Researcher: The target is a KGK domain protein, with this sequence: MNYKTTPLDMDDVVLCGEDTFKVSRLKQLIRFDIETKWNKGTYDQTKQKFDGYVNSLMRNVSIGNSSIYVQEVEYRLSMKCEILKIGGKNWQKGQMEIQVSVVPTGKKPEYTVSLEFYPDEIIDMESPLDDLRKKIKTNL

The starting minibinder is: GVRLTVTLTDIATGNTATVDIEIEDDEDDDDYQIVRIRLRFETFDGEEFENEFEVPKKRFNFSSFRDLWDNLFSILIGVFLALRLRN

Modeller: All structures and binding effects discussed here are computed predictions, not experimental measurements.

Researcher: What does V6K/S63K do to the binder?

Modeller: V6, in its first strand, rests against target Y75, while loop residue S63 grazes target G17 and E18. Predicted affinity is far lower, and the variant cannot be placed reliably. A charge in V6's hydrophobic site is a plausible cause.

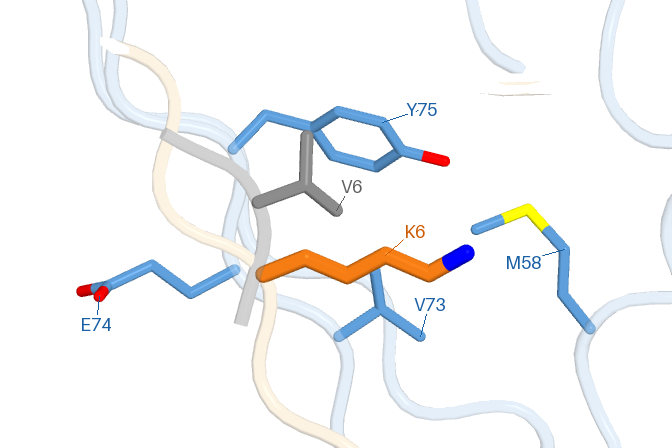
V6K overlaid on the earlier pose near target M58, V73, E74 and Y75, with the old side chain gray, the new orange and target residues blue. Throughout, dashed lines are the polar contacts of just the one model drawn; the description keeps to bonds found in a majority of the models.

Researcher: And L8F/D10E?

Modeller: On that strand, L8 contacts target V70 and V73, and D10 meets target I68 and Y69, hydrogen-bonding to the latter's backbone. The pair is predicted to diminish binding sharply. F8 moves to target I68, E10 makes only glancing contact, and the strand's backbone pairing with the target slips by two residues, which probably explains the loss.

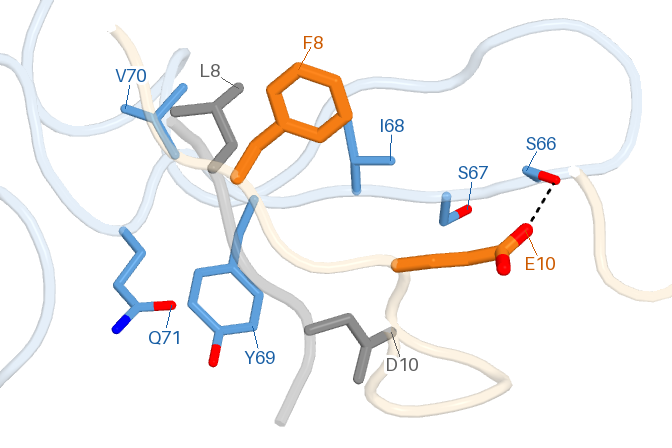
L8F/D10E near target S66 through Q71, with the old binder overlaid on the new pose.

Researcher: What about L8I/T13S?

Modeller: L8 touches target V70 and V73, while loop residue T13 has no stable partner. This variant is far inferior by the score. I8 keeps only V70, so its branched shape may fit poorly, though that substitution isn't isolated.

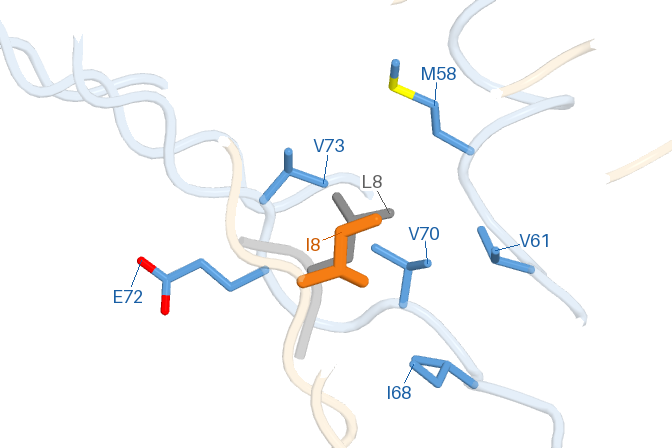
L8I among target M58, V61, V70 and V73.

Researcher: How does F65W/F73M fare?

Modeller: Both lie in the binder's helix. F65 nestles among target F21, L26, I30, M79 and I98, and F73 meets target I34, K37 and Y75. Predicted affinity is lower. W65 adds target C16 and L77, but M73 loses I34, and binder F80 leaves target L57 and V61. The helix may sit less well overall.

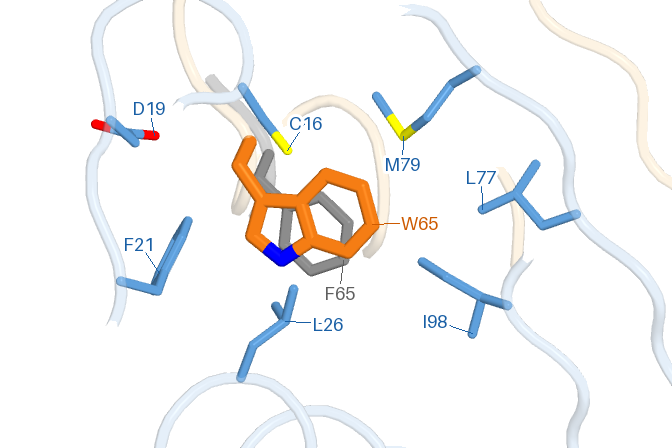
F65W among target C16, D19, F21, L26, L77, M79 and I98.

Researcher: What happens with L8F/W69L?

Modeller: L8 lies against target V70 and V73; helix residue W69 touches target I30 and L77 and hydrogen-bonds to target D33. The round is predicted to diminish binding greatly. L69 cannot make that bond, F8 trades V73 for target I68, and the strand slips again. Both slips involve L8F, making it a suspect.

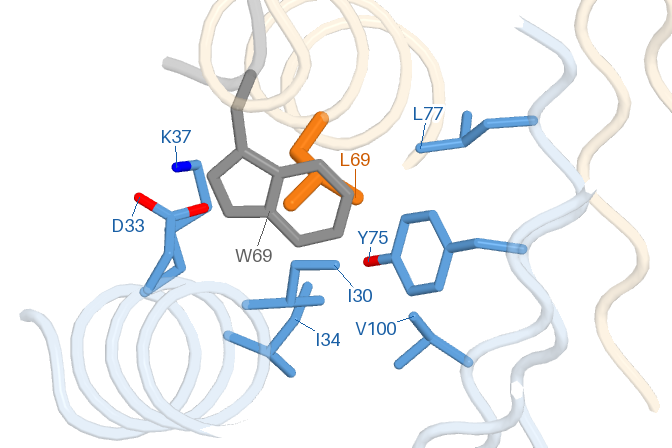
W69L near target I30, D33, I34, Y75 and L77.

Researcher: And T9K/F73E?

Modeller: T9 pairs with the backbone of target Q71 and E72, and F73 covers target I34, K37 and Y75. Predicted affinity is much lower. K9 and E73 form salt bridges with target E74 and K37, respectively, but E73 abandons I34 and Y75 and approaches target D33. Lost packing and like-charge repulsion probably outweigh the bridges.

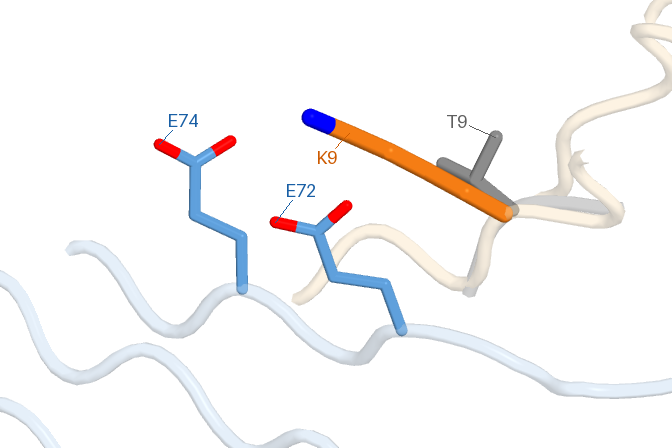
T9K beside target E72 and E74.

Researcher: What does R3K/F49K do?

Modeller: R3 pairs with the backbone of target S78, and F49, in the fourth strand, contacts target I63. It is inferior by the score. K3 preserves the pairing, while K49 finds no lasting partner, suggesting that hydrophobic cover for I63 matters.

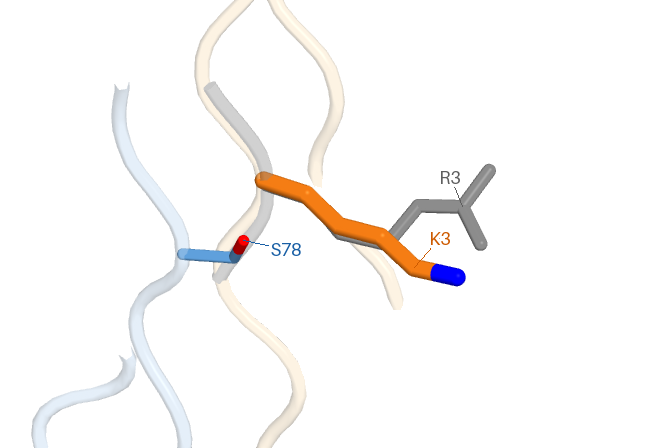
R3K beside target S78.

Researcher: How about A17F/W69Y?

Modeller: A17, in the second strand, brushes target I68, and W69 engages target I30, D33 and L77. Predicted affinity is far lower. No dependable bound arrangement emerges, so contacts cannot tell us which substitution is responsible.

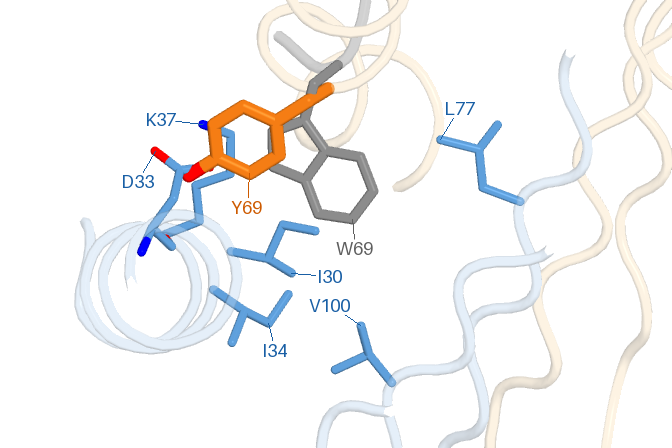
W69Y overlaid on the earlier pose near target I30, D33, K37 and L77.

Researcher: And G1Y/T7N?

Modeller: Terminal G1 lies loosely near target S78 through K80 and Q95, and T7 pairs with the backbone of target E74. These are predicted to diminish binding. Y1 stays peripheral, and N7 keeps the pairing while adding a hydrogen bond to E74, so the contacts leave the loss unexplained.

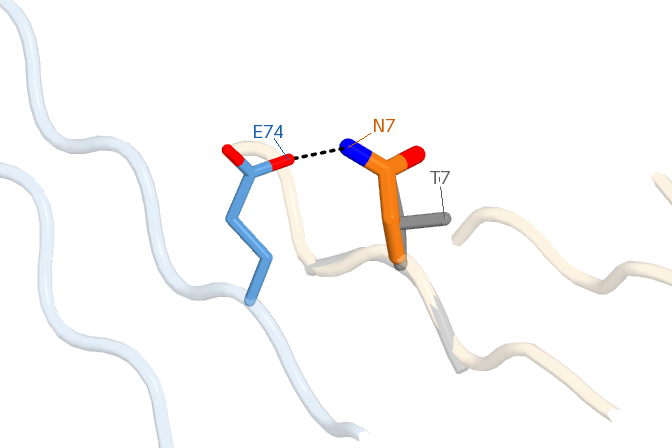
T7N beside target E74.

Researcher: What comes of D25Q/F80W?

Modeller: Loop residue D25 has no regular target contact, while helix residue F80 sits against target L57, M58 and V61. By the score, the result is far inferior. W80 trades L57 for target I63, and binder I11 and A12 lose their hydrogen bonds to target Q71. The larger ring may unsettle the fit.

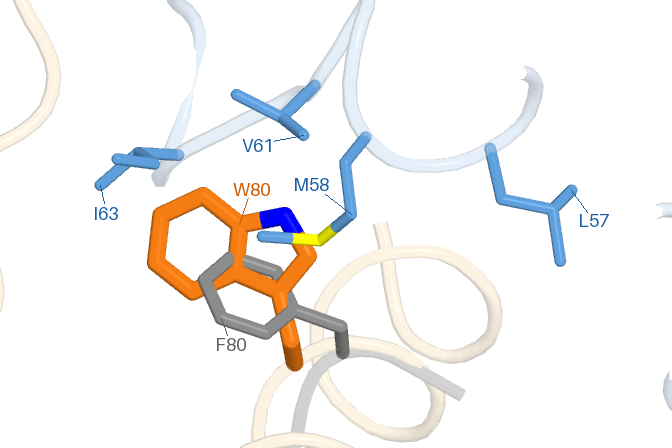
F80W among target L57, M58, V61 and I63.

Researcher: What about T5I/L68V?

Modeller: T5 pairs with the backbone of target R76, and helix residue L68 touches target M79. Predicted affinity is much lower. I5 pairs with target E74 instead, and V68 loses contact, perhaps because valine is too short to reach.

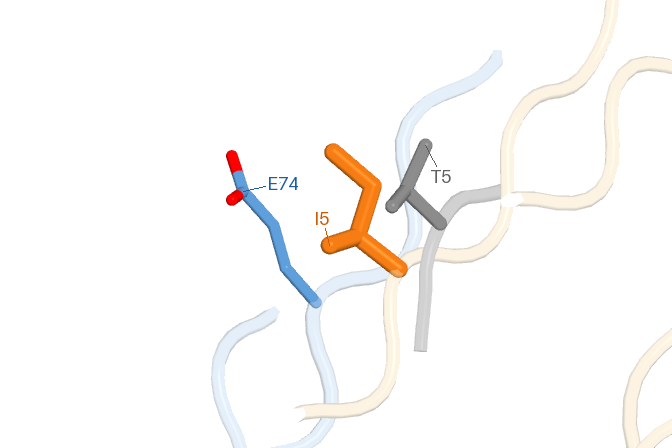
T5I beside target E74, with the old binder overlaid on the new pose.

Researcher: And T16F/W69I?

Modeller: T16, in the second strand, skims target I68, while W69 spans target I30, D33 and L77. The variant is inferior by the score. F16 remains marginal, and I69 merely touches D33. Every W69 replacement so far accompanies a loss, suggesting that tryptophan's broad ring and hydrogen-bond donor suit this site.

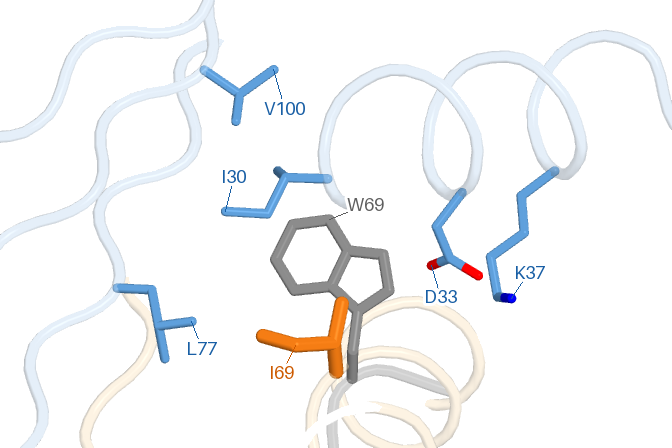
W69I near target I30, D33, K37 and L77.

Researcher: How does T5I/I11Y fare?

Modeller: T5 pairs with target R76, and loop residue I11 leans on target Q71, also bonding to it through the binder backbone. This pair is predicted to boost binding and becomes the template, the design carried forward. I5 keeps the pairing, while Y11 retains Q71 and adds packing and a hydrogen bond with target E72. That may explain the gain, although isoleucine also suits strands and neither substitution is tested alone.

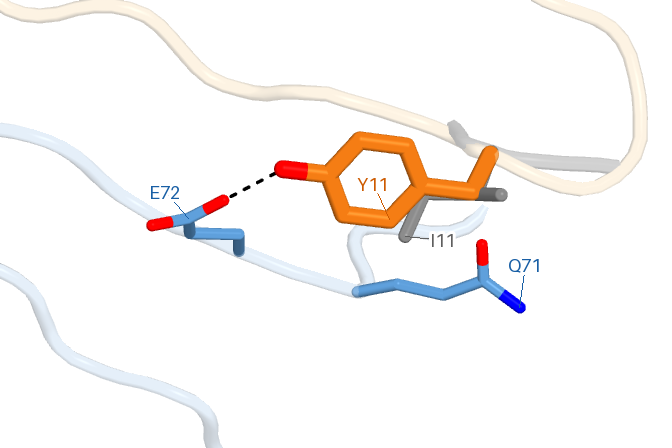
I11Y beside target Q71 and E72.

Researcher: What does L8Y/L83Q do to that template?

Modeller: Here L8 contacts target M58, V70 and V73, and helix residue L83 meets target I63. Predicted affinity is essentially unchanged, so the template stays. Y8 adds target V61, but Q83 only skirts I63, and binder F80 and L81 lose target L57. Gains and losses may cancel. Bulk alone therefore seems unlikely to explain the L8F results.

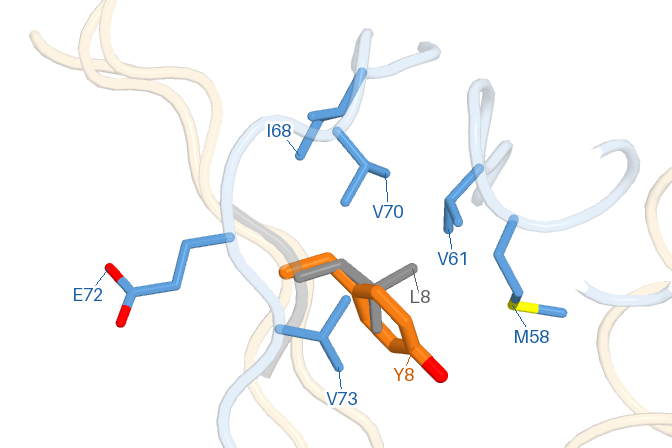
L8Y among target M58, V61, V70 and V73.

Researcher: And R3K/L72R?

Modeller: R3 pairs with target S78, and helix residue L72 lightly touches target L77. The round is predicted to diminish binding severely. K3 keeps its pairing, but R72 has no stable partner, the binder shifts, and its F65 loses target D19. Arginine may be poorly tolerated beside this hydrophobic surface.

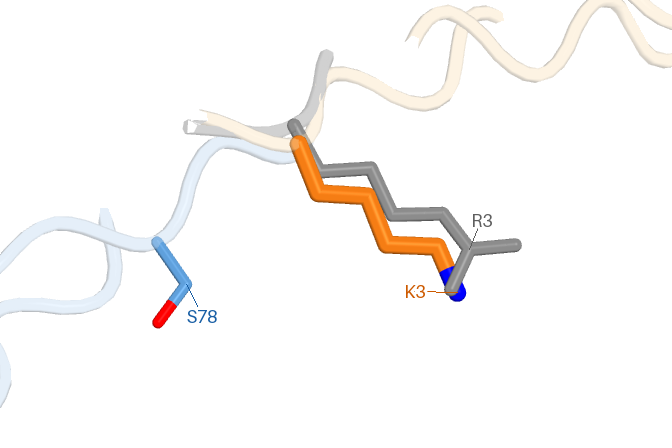
R3K next to target S78.

Researcher: What about V6M/F49L?

Modeller: V6 rests on target Y75, and F49 on target I63. Predicted affinity is far lower than the template's. M6 adds target V73, but L49 disengages and binder L4 loses Y75. Uncovering I63 could be costly, as with F49K, and methionine may crowd its neighbours.

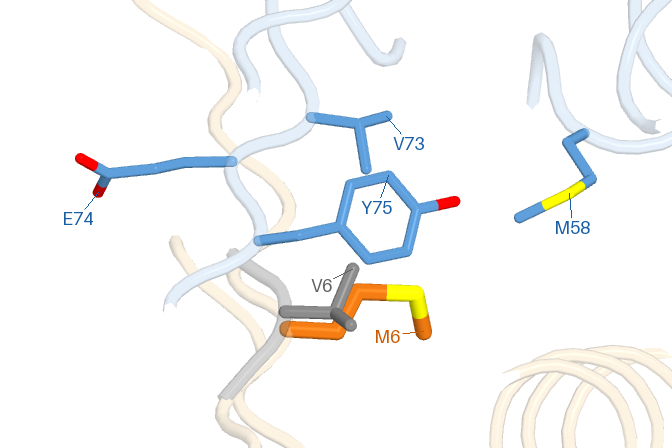
V6M near target M58, V73, E74 and Y75.

Researcher: What happens with T16A/R84H?

Modeller: T16 grazes target I68, and helix residue R84 lies against target L57. This is inferior by the score. Both contacts persist, though binder N15 loses I68. Histidine is shorter and mostly neutral, so it may be less suited to nearby target D51, but the contacts give no clear answer.

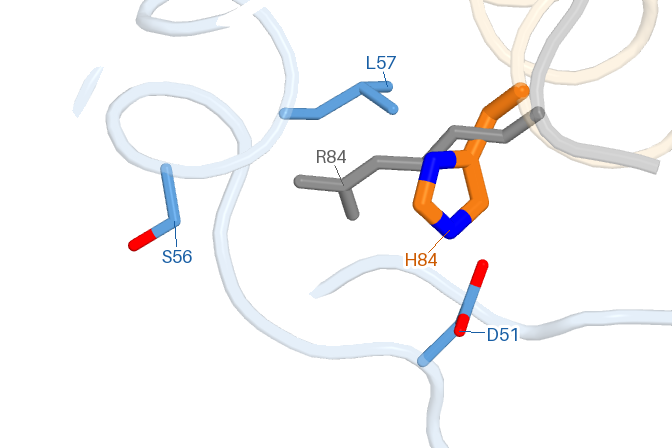
R84H near target D51, S56 and L57.

Researcher: And T43F/L81K?

Modeller: T43, in the third strand, just reaches target S66, and helix residue L81 contacts target L57. Predicted affinity is higher, and both substitutions join the template. F43 covers target I63, S66 and I68. K81 retains L57, hydrogen-bonds to target T42 and the backbone of target Y43, and forms a salt bridge with target D51. The added hydrophobic cover, the polar bonds or both could be responsible, despite binder D10 losing its bond to target Y69.

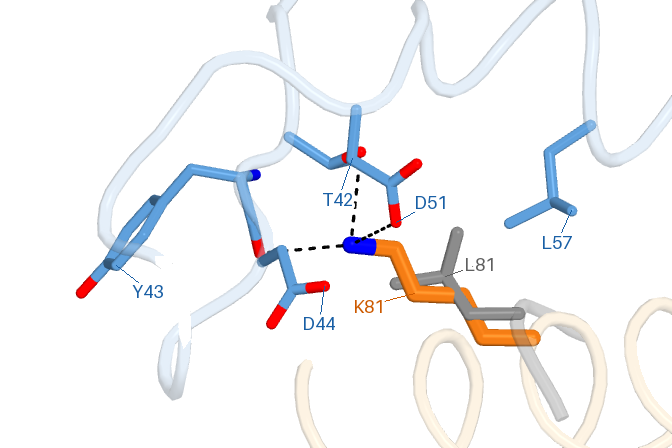
L81K among target T42, Y43, D44, D51 and L57.

Researcher: Which design is best overall?

Modeller: The one carrying T5I/I11Y/T43F/L81K, which has a confidently modelled interface and far higher predicted affinity than the start: GVRLIVTLTDYATGNTATVDIEIEDDEDDDDYQIVRIRLRFEFFDGEEFENEFEVPKKRFNFSSFRDLWDNLFSILIGVFKALRLRN

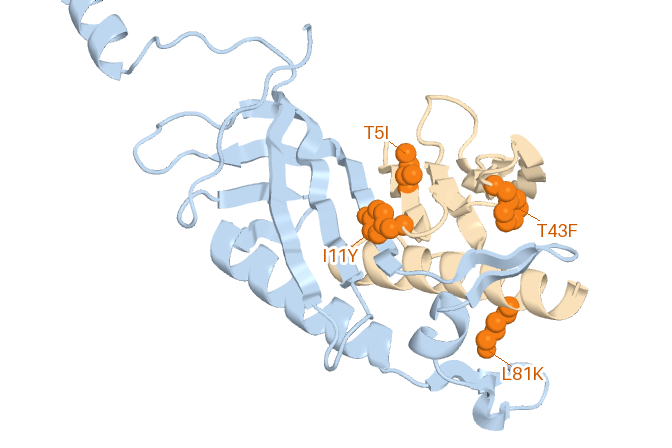
The final complex, with the target pale blue, the binder pale orange and side chains that differ from the start as orange spheres.

Researcher: What does this target want from a binder?

Modeller: The predictions favor a strand paired in register with target Q71 through S78, beside a largely hydrophobic helix. Along the strand, binder L4, V6 and L8 supply nonpolar side chains for target L77, Y75, V73 and V70, and tyrosine at binder position 11 reaches target E72. Phenylalanines at binder positions 41, 43 and 49 cover the patch around target I63.

On the binder's helix, they favor aromatic F65, W69, F73 and F80, with aliphatic L68, L72, L76 and I77. Long, positive side chains at binder positions 81 and 84 can lie along target L57 while reaching target D51.

Because substitutions come in pairs, individual preferences remain inferences. Still, the predictions argue against charges at binder positions 6, 49, 72 and 73, against shrinking binder F49, L68 or W69, and against enlarging binder F80. New contacts appear most useful when the strand register and existing hydrophobic packing survive.